# Side-chain swaps in a nanobody against an ACT domain-containing protein

The target is an ACT domain-containing protein from an unclassified Devosia.

Target sequence: MPADVVVSNNLSEKFTVIEVSGLDRTGLLHSLTREISDLNLTIGSAHIGTYGEKAVDVFYVTDLTGQKIASKPRQRKIHAALLDVFNPKPVEERAKAVNS

Starting nanobody, numbered sequentially along the chain: DVQLVESGGGLVQPGGSLRLSCAASGDISNIYGMGWYRQAPGKQRELVATIVGPDLIIYADSVKGRFTISRDNAKNTVYLQMNSLRPEDTAVYYCNAVKPLGPRNLKEYWGQGTLVTVSS

Folding the sequences together gives this model.
Amino acid sequence: MPADVVVSNNLSEKFTVIEVSGLDRTGLLHSLTREISDLNLTIGSAHIGTYGEKAVDVFYVTDLTGQKIASKPRQRKIHAALLDVFNPKPVEERAKAVNS
Amino acid sequence: DVQLVESGGGLVQPGGSLRLSCAASGDISNIYGMGWYRQAPGKQRELVATIVGPDLIIYADSVKGRFTISRDNAKNTVYLQMNSLRPEDTAVYYCNAVKPLGPRNLKEYWGQGTLVTVSS
Repeated sequence: MPADVVVSNNLSEKFTVIEVSGLDRTGLLHSLTREISDLNLTIGSAHIGTYGEKAVDVFYVTDLTGQKIASKPRQRKIHAALLDVFNPKPVEERAKAVNS
Repeated sequence: DVQLVESGGGLVQPGGSLRLSCAASGDISNIYGMGWYRQAPGKQRELVATIVGPDLIIYADSVKGRFTISRDNAKNTVYLQMNSLRPEDTAVYYCNAVKPLGPRNLKEYWGQGTLVTVSS
């Protein structure tokens, strides 16, 4: 199941909206929120949906000054970093957690 | 290592309430996230609610407005107050804690689960 990330400034007056979708796993949310924090973004709110095996998570974010992310290069960095959360390492962590 | 002990599950009628507790012990000094997942028969385990970092609270859309997660840091305990329960909330509820292992690497810890049955 392919992962997808969409960054939009047209869906909220105050927030940059980031939609992330892909194969769900335990720990996915925590990996996403940690990556968002490491990108120096503040999460104002989030919507978390699960549709069968598919996760669809929507994050409403600003930069550390409370402003939308207008920089296209920064949006591309956000996009790339969040796609990387779906690499094979999170699957290994999920499998170990199920066995405990 | 982190040990998690859940309590509070049981049988309840639709519209009723339950409060789940999860006490954490062991090497708890660097817990990044702590919260609740649930698993109904034949389905994947799914997020219900979690507290991330010092005070970010995230709920699954299906429970928002009905469930409340809270934490007592002195007791290293997280609670899930479940109100307006519905038959579709029937599941085994698992406490989850997450610790960093390194850059972009998290380890998950799980309790044994507590059964919640919502039935008329």

All structures and binding effects described here are computational predictions, not experimental measurements.

## Step 1: L to I at position 106

Swapping L to I at position 106 is strongly disfavored by the calculation. In the parent sequence, this CDR3 leucine rests against target H30, S31 and R34, whereas the variant yields no reliable binding pose. Isoleucine is similarly hydrophobic but branches closer to the backbone, so shape probably matters here.

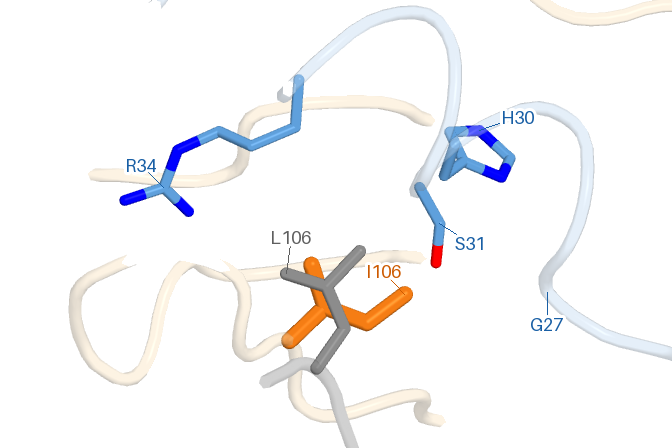
L to I at position 106 near target G27, H30, S31 and R34, with the old side chain gray, the new one orange and target residues blue. Throughout, dashed lines are the polar contacts of just the one model drawn; only those that persist from model to model count as bonds in the text.

## Step 2: N to Y at position 96, P to W at 100, E to L at 108

Predicted affinity decreases sharply with these CDR3 swaps, and no dependable pose emerges. Binder N96 and P100 only graze target H30 and R34, respectively, but binder E108 hydrogen-bonds to target T26 and the G27 backbone. Leucine cannot make those bonds, although the bulky aromatics could also be responsible.

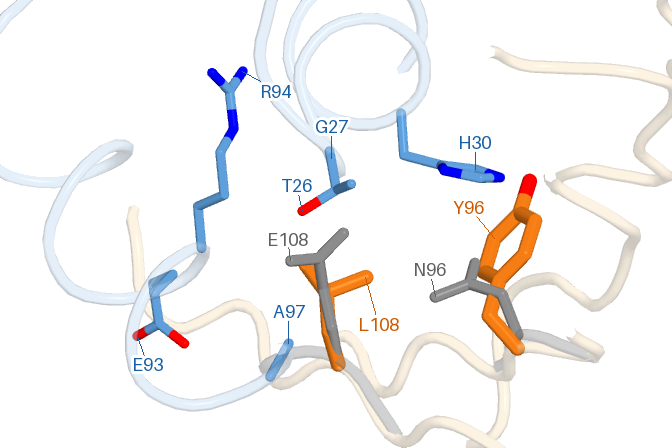
E to L at 108 and N to Y at 96, overlaid on the parent pose near target T26, G27 and H30.

## Step 3: G to P at position 33

G to P at position 33 in CDR1 is predicted to be highly deleterious. The glycine lies at the edge of contact with target H30, and the variant cannot be placed with confidence. Proline restricts the backbone and removes its amide hydrogen, which may distort this region.

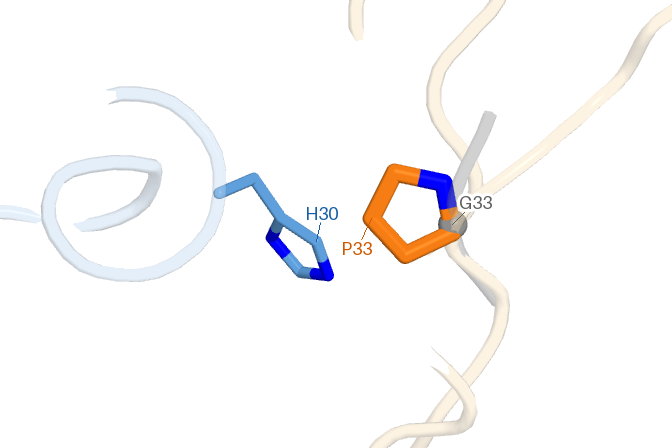
G to P at 33, overlaid on the parent pose beside target H30.

## Step 4: G to R at position 33

With G to R at the same position, the design ranks far lower and again lacks a credible pose. Since two very different replacements fail, the space next to target H30 may require glycine's small size or backbone freedom.

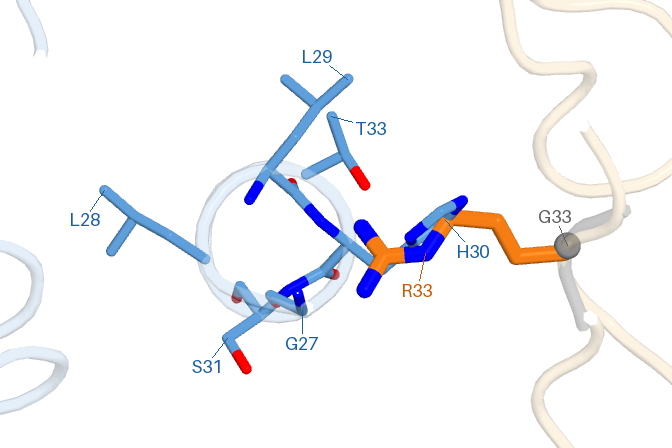
G to R at 33, overlaid on the parent pose near target L29, H30 and T33.

## Step 5: L to M at position 56, G to Q at 102, E to T at 108

This combination is expected to reduce affinity greatly. In the parent, binder L56 in CDR2 contacts target I43, the binder G102 backbone hydrogen-bonds to target R34, and binder E108 engages target T26 and G27. Threonine may be too short to replace the glutamate, but without a trustworthy pose no single swap can be blamed.

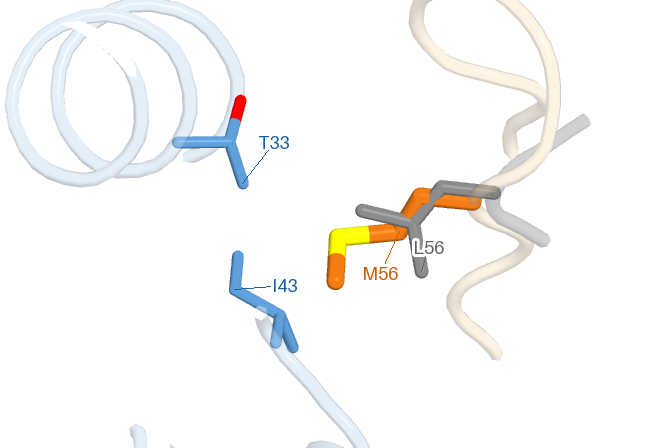
L to M at 56, overlaid on the parent pose near target T33 and I43.

## Step 6: R to K at position 104

Predicted affinity increases when R is swapped to K at position 104 in CDR3. The arginine forms salt bridges with target E35 and D84, while the lysine keeps only the one to E35. Positive charge suits this acidic patch, but the contacts do not explain why lysine is preferred. This variant becomes the parent sequence.

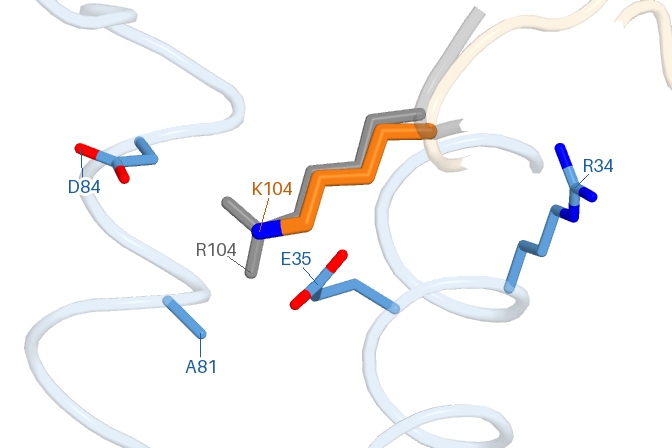
R to K at 104, with target R34, E35 and D84.

## Step 7: P to S at position 103

P to S at position 103 is disfavored by the calculation. The proline scarcely reaches target R34, and the serine gains a backbone hydrogen bond to it, but binder L106 loses its packing against that arginine. In this loop context, the new bond may not repay the lost packing and rigidity. The parent is retained.

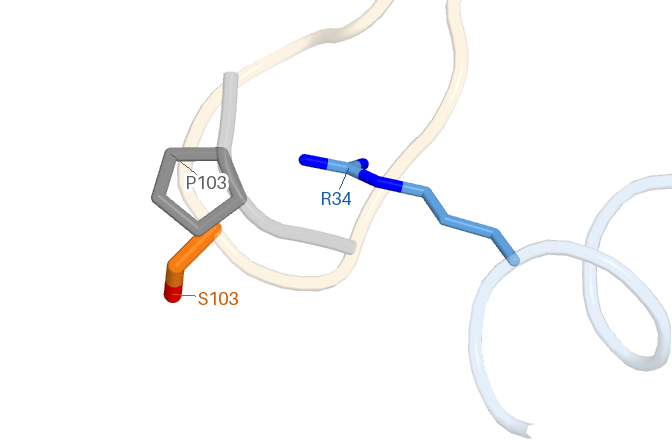
P to S at 103, beside target R34.

## Step 8: P to T at position 100, P to S at 103, N to D at 105

Together these swaps rank much lower, with no reliable pose. Both binder prolines make only marginal contact with target R34, while the binder N105 backbone hydrogen-bonds to it. Loosening the loop while adding a negative charge may unsettle CDR3, though the effects cannot be separated.

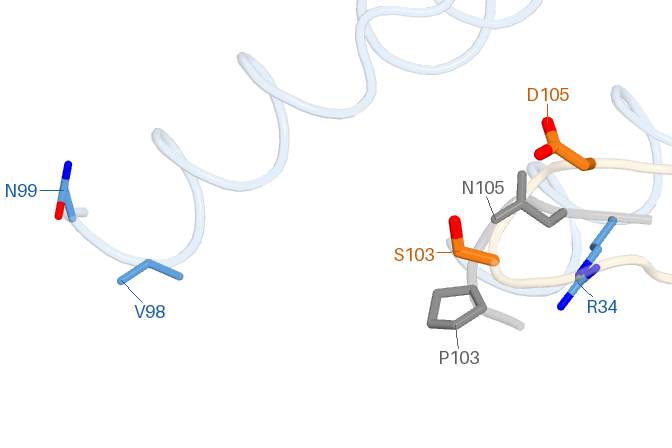
N to D at 105 and P to S at 103, near target R34.

## Step 9: T to S at position 50, N to R at 105, E to D at 108

The calculation strongly disfavors this set and finds no convincing pose. Binder T50 in CDR2 both packs against and hydrogen-bonds to target H30, and serine lacks its methyl group. Aspartate shortens the binder's reach toward target T26, and the new arginine brings positive charge near target R34. Any of these could contribute.

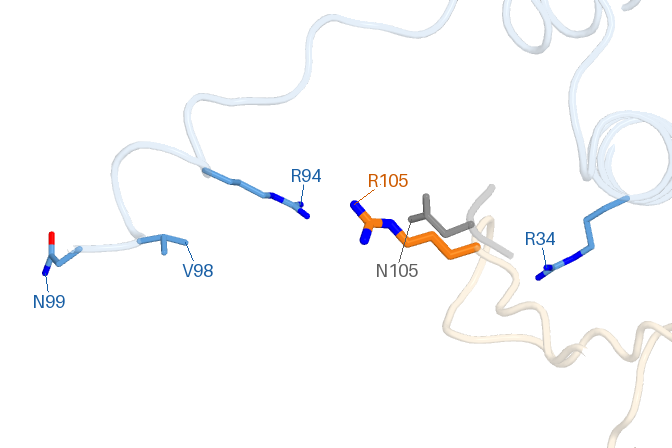
N to R at 105, near target R34 and R94.

## Step 10: N to S at position 96, V to T at 98, E to L at 108

A large decrease in predicted affinity follows these swaps, and the pose is uncertain. Binder V98 packs against target H30, which binder N96 only brushes, and threonine makes that packing surface more polar. Leucine again removes the side chain that bonds to target T26 and G27, a plausible but unisolated cause.

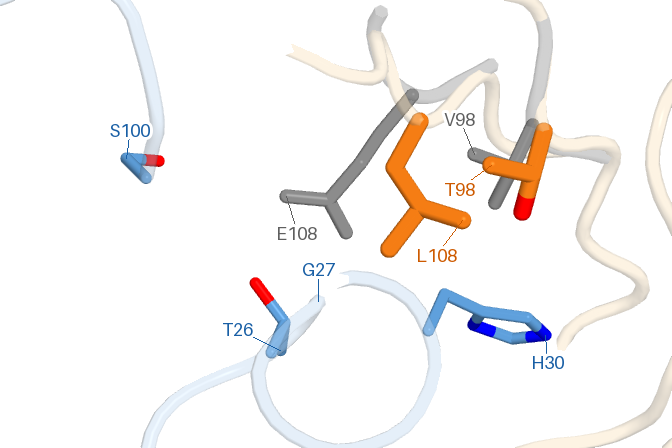
E to L at 108 and V to T at 98, overlaid on the parent pose near target T26, G27 and H30.

## Step 11: N to Q at position 96, P to Y at 100, L to Y at 106

This trio is predicted to be strongly deleterious. Binder Q96 remains peripheral, Y100 now packs against target R34, and Y106 lies on target G27, H30 and S31. However, the pose shifts. Despite new contacts elsewhere, binder Y32 loses its hydrogen bonds to target T33 and R34, and binder R45 leaves target T26. The larger rings seem to gain packing at the expense of established contacts.

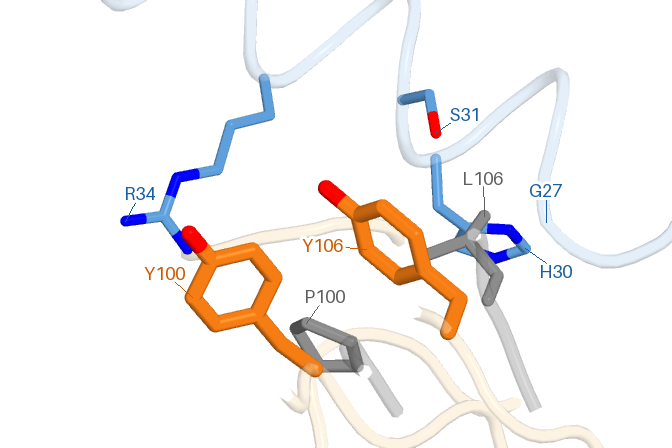
L to Y at 106 and P to Y at 100, with the old binder overlaid on the new pose near target G27, H30, S31 and R34.

## Step 12: V to S at position 98, P to D at 100, E to S at 108

The resulting design ranks far below the parent. Binder S98 adds a hydrogen bond to target H30, D100 forms a salt bridge with target R34, and K104 regains target D84. Yet binder S108 loses the glutamate's bonds to target T26 and G27, and packing by binder R45, T50 and D61 disappears. The new polar contacts apparently cannot offset these losses.

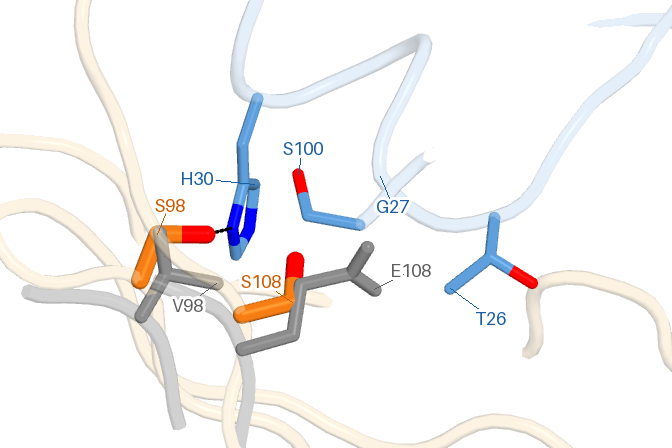
E to S at 108 and V to S at 98, near target T26, G27 and H30.

## Step 13: L to D at position 106

L to D at position 106 is expected to reduce affinity markedly, and no pose is well supported. The parent's leucine covers target H30 and R34. A short, charged side chain probably cannot replace that packing, even with an arginine nearby.

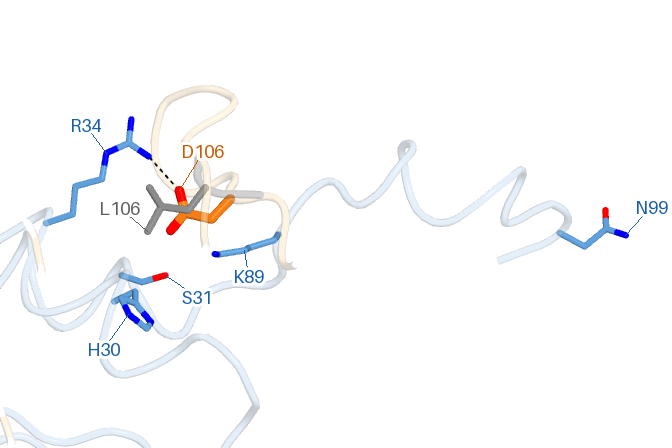
L to D at 106, near target H30, S31 and R34.

## Step 14: T to H at position 50, Y to V at 59, N to Y at 105

Predicted affinity falls steeply for this combination, which has no dependable pose. Histidine may crowd target H30 where binder T50 fits, and tyrosine may disturb the backbone bond from binder position 105 to target R34. Binder Y59 only skims target I48, but its replacement cannot be excluded as a cause.

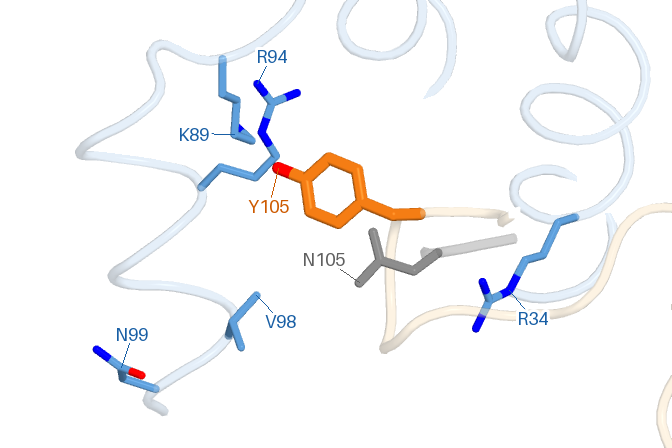
N to Y at 105, near target R34, K89 and R94.

## Step 15: P to T at position 100, G to S at 102, P to S at 103

These swaps are predicted to be beneficial, and the variant becomes the parent sequence. Unlike the proline, binder T100 packs against target R34 and hydrogen-bonds to it through both backbone and side chain. Binder S103 packs against target S31, R34 and E35, with hydrogen bonds to S31 and E35. Binder S102 gives up the glycine's bond to R34.

Neighboring binder residues adjust too. L101 gains a backbone bond to target R34 as N105 loses one, K104 switches from target E35 to D84, and L106 trades target R34 for G27. Because S103 alone ranks lower, and the same proline swaps rank far lower alongside D105, the gain probably reflects a cooperative rearrangement of the loop.

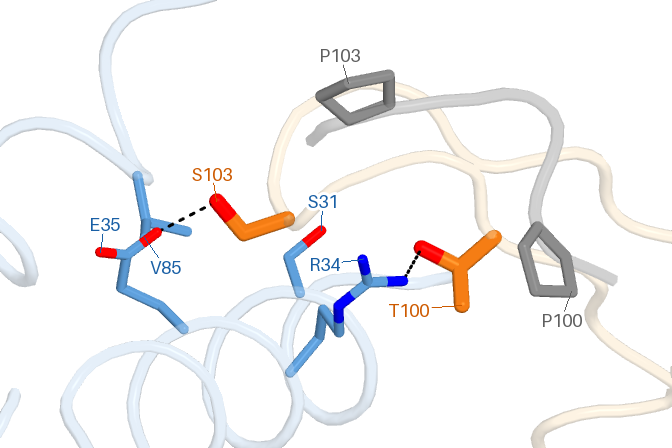
P to S at 103 and P to T at 100, with the old binder overlaid on the new pose near target S31, R34 and E35.

## Step 16: T to D at position 100

T to D at position 100 ranks much lower than the new parent. A salt bridge to target R34 replaces the threonine's hydrogen bonds and packing. Elsewhere, binder Y37 loses contact with target T26 and G27, and binder T50 stops packing against target H30. As step 12 also suggests, charge pairing here seems to come at a cost to the overall fit.

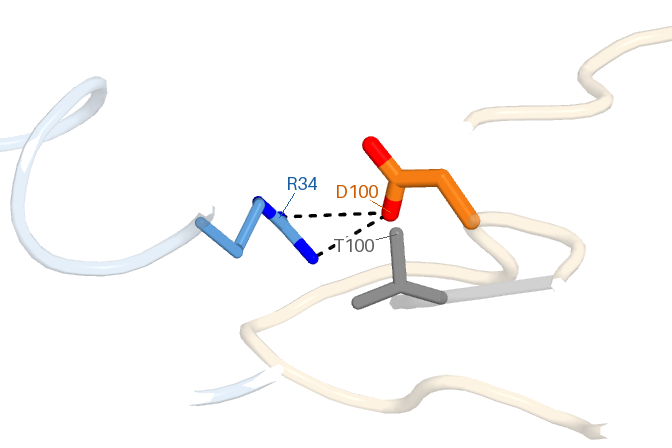
T to D at 100, beside target R34.

## The final design

The best design comes from step 15 and carries P to T at position 100, G to S at 102, P to S at 103 and R to K at 104. It ranks far higher than the starting nanobody, and its interface is predicted with confidence.

Final sequence: DVQLVESGGGLVQPGGSLRLSCAASGDISNIYGMGWYRQAPGKQRELVATIVGPDLIIYADSVKGRFTISRDNAKNTVYLQMNSLRPEDTAVYYCNAVKTLSSKNLKEYWGQGTLVTVSS

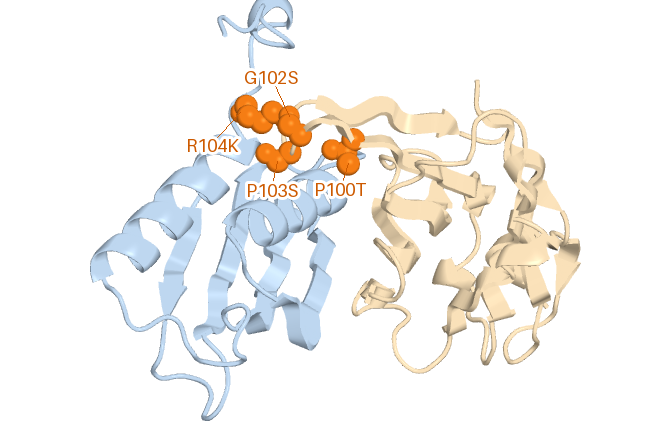
The final complex, with the target pale blue, the binder pale orange and side chains that differ from the start as orange spheres.

## What the target asks of a binder

The predictions favor close packing on the target helix bearing H30 and R34, supplied by binder Y32, T50, V98 and L106. Leucine at 106 and glycine at 33 are preferred over the single replacements tried. In CDR3, small hydroxyl-bearing residues at 100, 102 and 103 are favored as a set, along with lysine at 104 facing target D84.

On one flank, binder Y37, R45, E108 and W110 gather around target T26. Glutamate at 108 seems worth keeping for its reach and hydrogen bonds, although it is never swapped alone. On the other, hydrophobic binder L47, L56 and I58 cover target L29, I43, A46 and I48, while binder D61 and K64 hydrogen-bond along that target strand.

The calculations argue against aspartate at binder position 100 or 106, combinations that add bulky aromatics to CDR3, and new local contacts gained at the expense of the wider interface.